# Fitting a nanobody to zebrafish NUDT18

A surface that mixes charged and greasy side chains poses an awkward problem: a binder must cover the nonpolar patches without stranding nearby charges away from water. This site on zebrafish 8-oxo-dGDP phosphatase NUDT18 is such a surface, spread across helices, strands and loops. The structures and binding outcomes described here all come from a prediction model, not from experiments.

Target sequence: MDSQSSILEENLEKILRGEGLEFDSVAEQVDPVTLRKNVCYIVGAVIFNSKEEVLMVQEAKRECYGRWYLPAGRMEECESILEALQREVREEAGIDCQPITLLLVQEQGPRWVRFIFLAEETGGSLKTTAEADDESLQAHWWDRKSPLPLRAHDILSLIDAGLKYRRNPWFPVTQPVDFPCHVVCQRLFLTFISSRADADDRLWLLMSNNNTSHHPRLPIVVSFRTYISKAVSKLIEDCMPSSYISVHIRGILGVQHNGRIPGKTDGICFNTLVLLENTEEGAEIGSPPSLETDCYRWQEVTNQGLKAKIIERIKDGSVLPFQSL

Starting nanobody: QVQLQESGGGLVQAGGSLRLSCTTSGFFFSYYSMSWFRQAPGEEREFVGAISSKGHRTDYADSVEGRFTISRDNAKNTFYLQMNSLKTEDTAVYYCARDIWWYSYGLTEEYFDYWGQGTQVTVSS

Structure prediction before any mutation:
Amino acid sequence: MDSQSSILEENLEKILRGEGLEFDSVAEQVDPVTLRKNVCYIVGAVIFNSKEEVLMVQEAKRECYGRWYLPAGRMEECESILEALQREVREEAGIDCQPITLLLVQEQGPRWVRFIFLAEETGGSLKTTAEADDESLQAHWWDRKSPLPLRAHDILSLIDAGLKYRRNPWFPVTQPVDFPCHVVCQRLFLTFISSRADADDRLWLLMSNNNTSHHPRLPIVVSFRTYISKAVSKLIEDCMPSSYISVHIRGILGVQHNGRIPGKTDGICFNTLVLLENTEEGAEIGSPPSLETDCYRWQEVTNQGLKAKIIERIKDGSVLPFQSL
Amino acid sequence: QVQLQESGGGLVQAGGSLRLSCTTSGFFFSYYSMSWFRQAPGEEREFVGAISSKGHRTDYADSVEGRFTISRDNAKNTFYLQMNSLKTEDTAVYYCARDIWWYSYGLTEEYFDYWGQGTQVTVSS
Repeated sequence: MDSQSSILEENLEKILRGEGLEFDSVAEQVDPVTLRKNVCYIVGAVIFNSKEEVLMVQEAKRECYGRWYLPAGRMEECESILEALQREVREEAGIDCQPITLLLVQEQGPRWVRFIFLAEETGGSLKTTAEADDESLQAHWWDRKSPLPLRAHDILSLIDAGLKYRRNPWFPVTQPVDFPCHVVCQRLFLTFISSRADADDRLWLLMSNNNTSHHPRLPIVVSFRTYISKAVSKLIEDCMPSSYISVHIRGILGVQHNGRIPGKTDGICFNTLVLLENTEEGAEIGSPPSLETDCYRWQEVTNQGLKAKIIERIKDGSVLPFQSL
Repeated sequence: QVQLQESGGGLVQAGGSLRLSCTTSGFFFSYYSMSWFRQAPGEEREFVGAISSKGHRTDYADSVEGRFTISRDNAKNTFYLQMNSLKTEDTAVYYCARDIWWYSYGLTEEYFDYWGQGTQVTVSS
């Protein structure tokens, strides 16, 4: 039995199930990010009651005083993403909640990331004006129809994402997993499909050659100055003739973070599903694009069960949306 | 080269029905979600509905839900918009579009990389 193939396949299955992998080392010249110094993470909640009214909080901040928004706020040191979500909902709305799934990740490069969750009420009681403080003035269930002075209208699409998920849920649900990471990066499930008229599609993954491990690893792209989503295009430009290749970020399979050690584990790793498309006119491509470096190689997925699972994720769209703002 | 071509538009009376088709070529159709949009004169293009790569999931704008149905035939590289109980406000040019993600239809038009030329639907009262 080929132990390298077995380890690779096991690791791919874990990512597809929404589990995590220990974070691979990156070059030592990459400094860790630090929460509240050079990265800012926001959590926000979409919570419906049995009438499909959405939980809203009335802002206490001077700039938006009295206007309404989703429960949302900045992550604090030493907390997980889920802990931050539950803390913010409790502080702003008085409600205890259980996260169901991430609905959307929004980003403005590595310095600002917002995690939007669908969650359910599990306890507590709505904050009243008698309990007003610096966090919020009060909380209410909004029928989504009555006039309400909103802090900003961006939340309408986030509420809609929650409604769409309820009609068409994806599985597995997507929640952050407790694994340390020191940078903001993506581990790439970078796929290429080749097809023949009378045969099953062939599936290829881009693998990294540039570590001391005896088993293949998925590429990691670190985000420095550009949008997180754009870092994939940079890798493609660097390692293959890119003029005929479209890069499709299908979405996120999982999110890794733990935040336990400020300045050392404040990073986030996104396990990102990417489909490359060859746009060359008239060509029937039986092989993946040529590589202009030996840092990577193409690996065909020959395990039929694993191949089917990966193709299903590419086709079905059961992946977490990733929006650059 | 990726091509999308709508057909089946025309003139129909209010209350009537019409079926639009979008025939595709030049890509692996079964790997992509597809959407219908429409644009009335002087208005911005608006979302009508979407269908996932395998056809198992659909979503519709509130204005057409219950009246319009999207389906696809991956063997023919074609997807369809069945429009029933048509109203004069359904008059528009209808476009098919290829979605680079499943959930793009709820975010922005920039996530639709290829568009058809459009087919006119006119609903008379």

Numbering runs sequentially along each chain, without an antibody scheme. Each candidate is made from, and compared with, the best design so far, called the reference.

## The aromatic residues of CDR1 and CDR3

F28W/W101F ranks far lower than the starting design. In the reference, Phe28 in the binder's CDR1 loop rests against the target's Ile193 and Ser195, while Trp101 in CDR3 covers target Pro321 and Phe322. With one ring enlarged and the other shrunk, the model cannot place the nanobody reliably. Crowding or lost nonpolar contact could be responsible, but the two mutations cannot be judged separately.

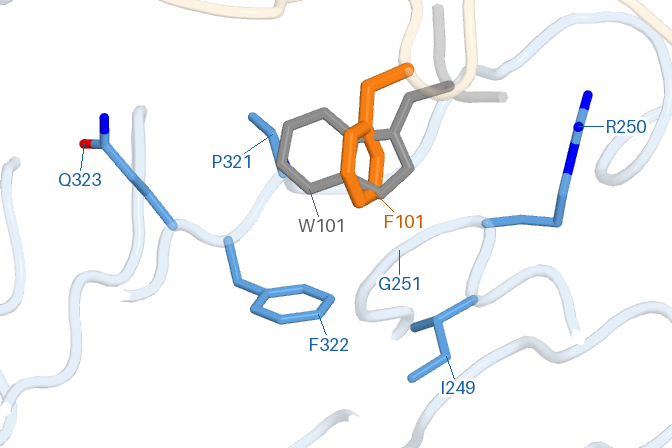
W101F near target Pro321 and Phe322, with the old side chain in gray, the new one in orange and target residues in blue. In every panel, a dashed line is a polar contact in that particular model; a bond that most other predictions lack is treated as absent in the text.

## CDR1 and CDR2 along the target's helices

K54N leaves predicted binding about the same. Lys54 in CDR2 forms a salt bridge with target Glu312 and leans on target Lys315, whereas asparagine settles against target Asp316. Contacts elsewhere shift too, but the salt bridge appears dispensable. The reference stays.

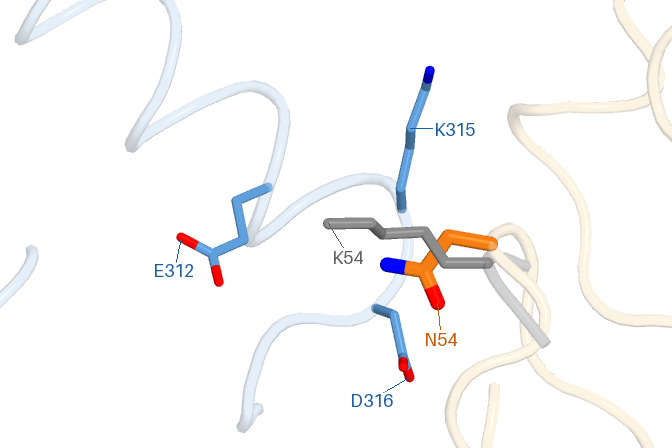
K54N beside target Glu312, Lys315 and Asp316.

Y31S is predicted to weaken binding greatly. Tyr31 in CDR1 nestles among the target's Ile193, Ile311, Ile314 and Lys315, and hydrogen-bonds to target Asp201. Tyrosine suits this mixed environment, offering a ring to the isoleucines and a hydroxyl to the acid. Serine is probably too short for either job, and no dependable complex emerges.

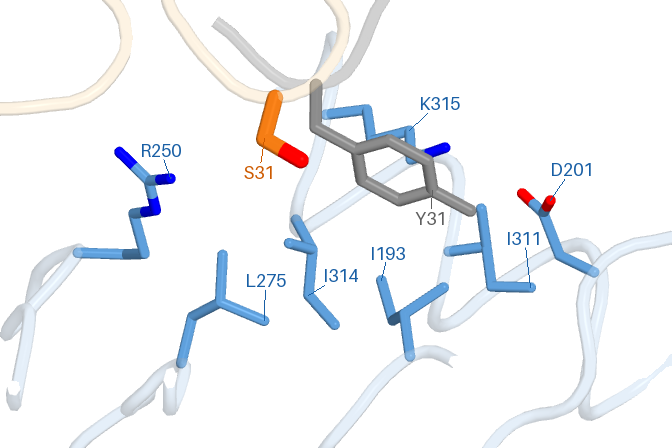
Y31S among target Ile193, Asp201, Ile311, Ile314 and Lys315.

With D59Y, the nanobody comes out behind in the prediction. Asp59 in CDR2 pairs with the target's positively charged Lys164 and Arg167, while tyrosine only grazes target Lys164 and Asn168. The binder's Asp62 picks up a salt bridge to Arg167, but apparently this does not make up for the lost charge.

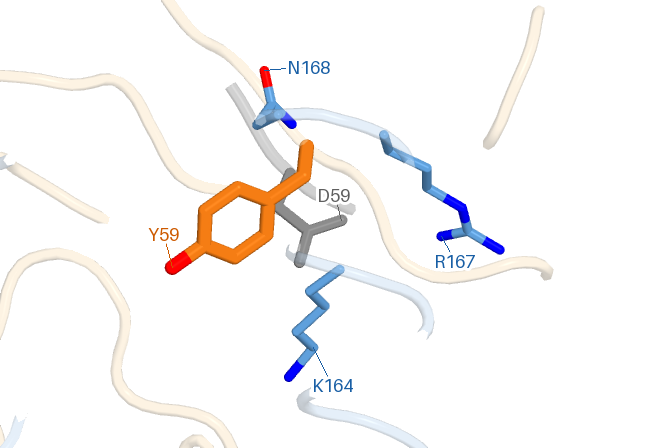
D59Y facing target Lys164, Arg167 and Asn168.

K54T is expected to enhance affinity and becomes the reference. Threonine gives up the salt bridge to target Glu312, but keeps contact with target Lys315 and both touches and hydrogen-bonds to target Asp316. Asparagine at this position makes neither that hydrogen bond nor the Lys315 contact, which suggests that threonine's branched shape and hydroxyl fit the end of this helix better.

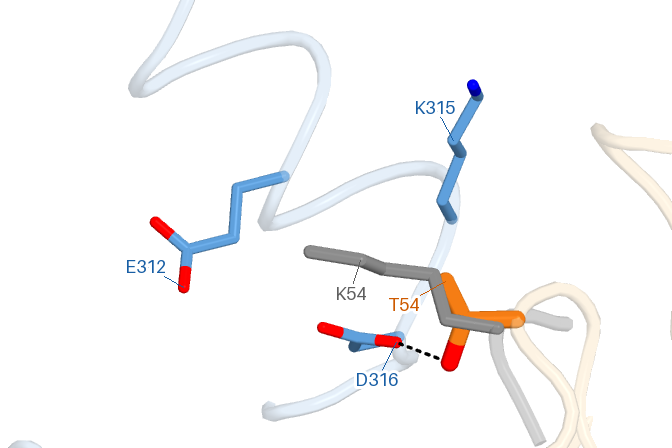
K54T alongside target Glu312, Lys315 and Asp316.

## Around the target's charged side chains

S30F/S104E is far less likely to bind, by the model. Ser30 in CDR1 and Ser104 in CDR3 only brush the target's Lys315 and Lys164, respectively. Glutamate near lysine might look attractive, yet the candidate has no convincing bound arrangement. One or both positions may need a small residue, though these light contacts do not explain so large a drop.

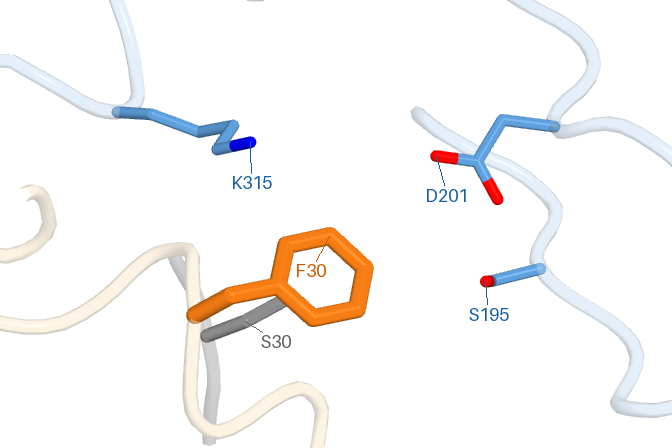
S30F near target Ser195, Asp201 and Lys315.

H56K/R98Q also ranks far lower. His56 in CDR2 makes only glancing contact with target Asp316, while Arg98 in CDR3 forms a salt bridge with target Glu277. Neutral glutamine cannot preserve that charge pair, which is a plausible cause. However, the candidate's placement is uncertain, and Lys56 may contribute.

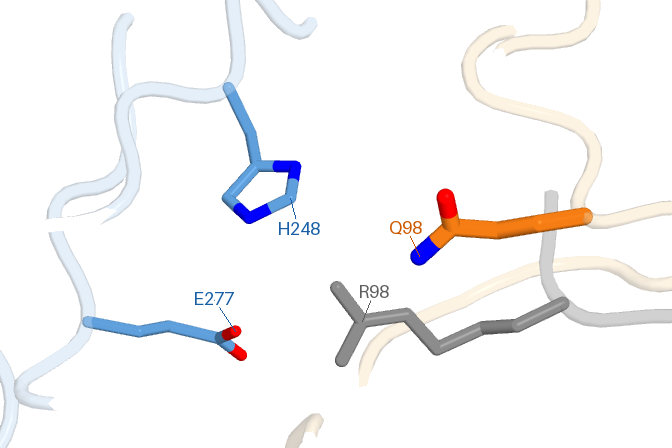
R98Q beside target His248 and Glu277.

## CDR3 and CDR2 against the target's C-terminal stretch

Y103W makes little difference to predicted binding and is not kept. Tyr103 in CDR3 has no consistent target contact in the current reference, whereas the larger tryptophan reaches target Trp170 and Pro321. Meanwhile, the binder's Trp101 loses contact with target Phe322, and its Tyr105 with target Pro321. The bigger ring may simply redistribute packing among its neighbors.

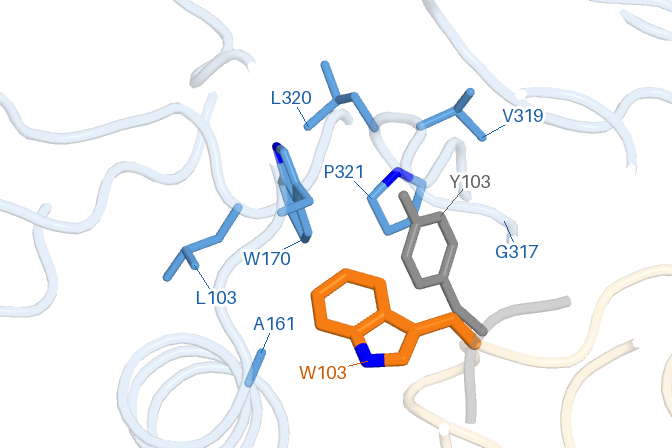
Y103W near target Trp170, Gly317 and Pro321.

H56R/W102G comes out slightly ahead in the prediction, and both mutations join K54T in the reference. Where histidine only skims target Asp316, the binder's Arg56 forms salt bridges with it and with target Glu312, a natural use of a long, positive side chain. In CDR3, Trp102 had rested on Asp316, and the glycine replacing it just grazes target Arg250. The small gain could reflect the new charge pairing, the removal of bulk, or both.

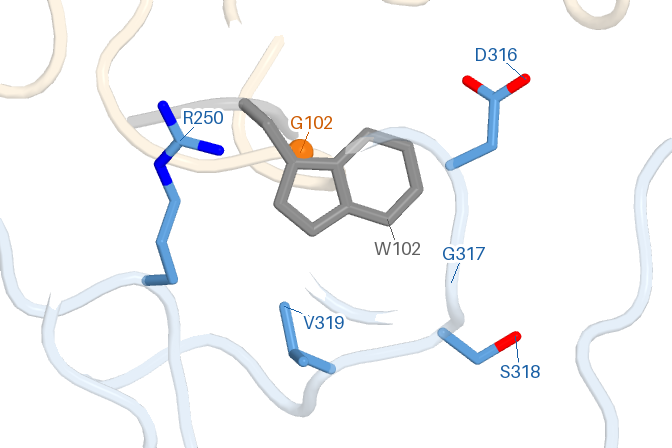
W102G near target Arg250, Asp316 and Gly317.

## CDR2 at the backbone of target Lys315

S53N is expected to reduce affinity sharply. The binder's Ser53 sits against target Lys315 and hydrogen-bonds to its backbone. Asparagine can form hydrogen bonds too, but it needs more room, and the model finds no reliable way to dock this candidate.

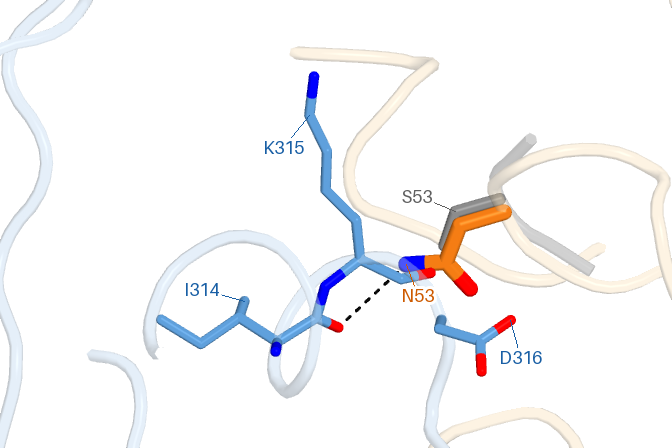
S53N beside target Ile314, Lys315 and Asp316.

S53R likewise falls far behind in the prediction. The compact serine against target Lys315 gives way to a long, charged side chain, and again no trustworthy complex results. Charge repulsion is possible, but the similar outcome with neutral asparagine points toward size as the shared problem.

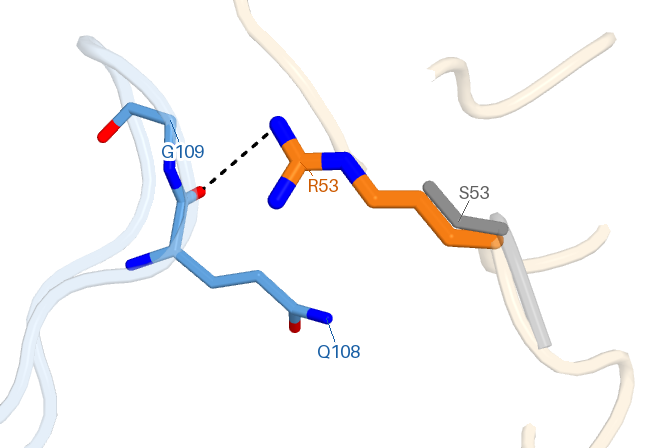
S53R, with the reference binder superimposed on the candidate's pose and target Gln108 and Gly109 drawn.

S53G is predicted to strengthen binding greatly and is carried forward. Glycine has no side chain, yet it hydrogen-bonds to target Lys315 directly, backbone to backbone. Nearby, the binder's Ser52 gains contact with target Asp316, and its Arg57 with target Trp170. Together, the variants at position 53 suggest a tight spot where glycine's small size or backbone flexibility lets CDR2 seat better.

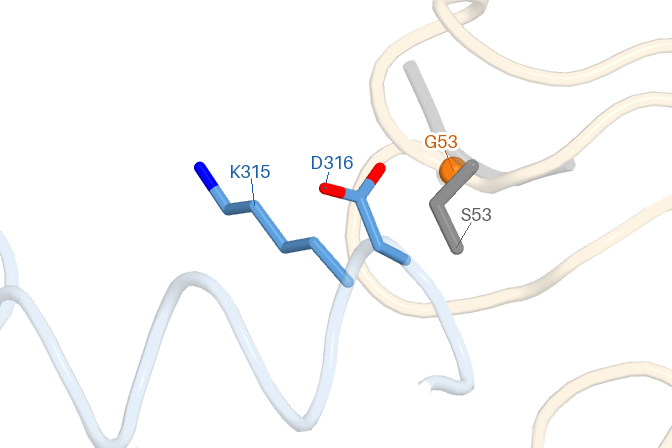
S53G next to target Lys315 and Asp316.

## The C-terminal side of CDR3

D113Y ranks far lower than this updated reference. The binder's Asp113 only lightly contacts target His248, and tyrosine finds no lasting partner. The whole nanobody shifts, losing hydrogen bonds from its Tyr32, Ser52 and Arg57 to the target's His248, Asp316 and Asn168, respectively. Aspartate may therefore matter indirectly, perhaps by supporting the shape of CDR3.

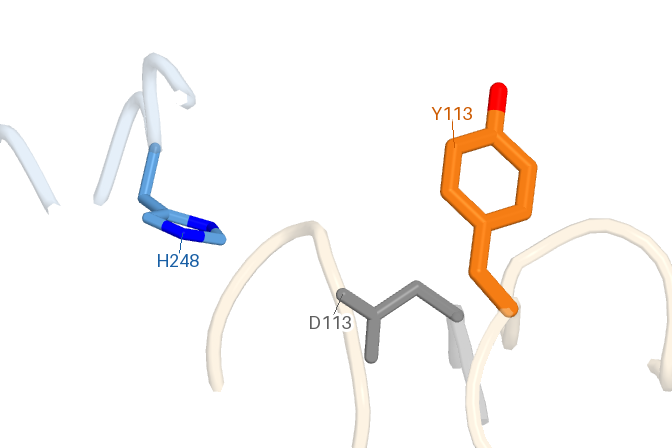
D113Y near target His248.

L107V/Y111H is about as likely to bind as the reference, by the model, and is not adopted. The binder's Leu107 lies against target Ser157, Ala161 and Pro321, while its Tyr111 contacts target Gln323 and hydrogen-bonds to the backbone of target Ser324. The smaller replacements lose nearly all of this. A salt bridge regained between binder Asp59 and target Lys164 may compensate, or these CDR3 contacts may contribute little.

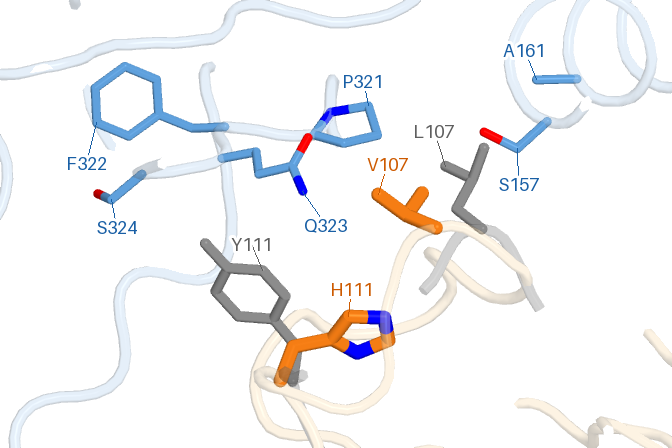
L107V/Y111H near target Ser157, Ala161, Pro321, Gln323 and Ser324.

## The whole interface

The best design overall carries S53G/K54T/H56R/W102G and ranks far higher than the start, with a confidently predicted interface.

Final nanobody: QVQLQESGGGLVQAGGSLRLSCTTSGFFFSYYSMSWFRQAPGEEREFVGAISGTGRRTDYADSVEGRFTISRDNAKNTFYLQMNSLKTEDTAVYYCARDIWGYSYGLTEEYFDYWGQGTQVTVSS

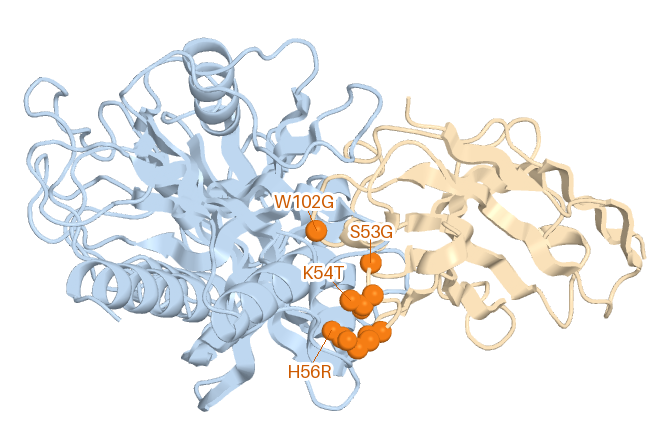
The final complex, with the target in pale blue, the binder in pale orange and the side chains that differ from the start as orange spheres.

The predictions favor a CDR2 that fits closely against the target helix bearing Glu312, Lys315 and Asp316. That means glycine at binder position 53 for the backbone approach and threonine at 54 to hydrogen-bond with Asp316. Arginine at 56 complements the acids, although its slight advantage is seen only together with Gly102.

In CDR1, they favor Tyr31, whose ring and hydroxyl serve the target's isoleucines and Asp201 at once. The binder's Phe28 and Trp101 cover nonpolar patches, and its Arg98 pairs with target Glu277. All three look worth keeping, though the evidence comes from paired mutations.

The predictions disfavor larger side chains at binder position 53, serine at 31, the S30F/S104E combination, and tyrosine in place of Asp59 or Asp113. Positions 103, 107 and 111 appear more forgiving, at least for the substitutions tried.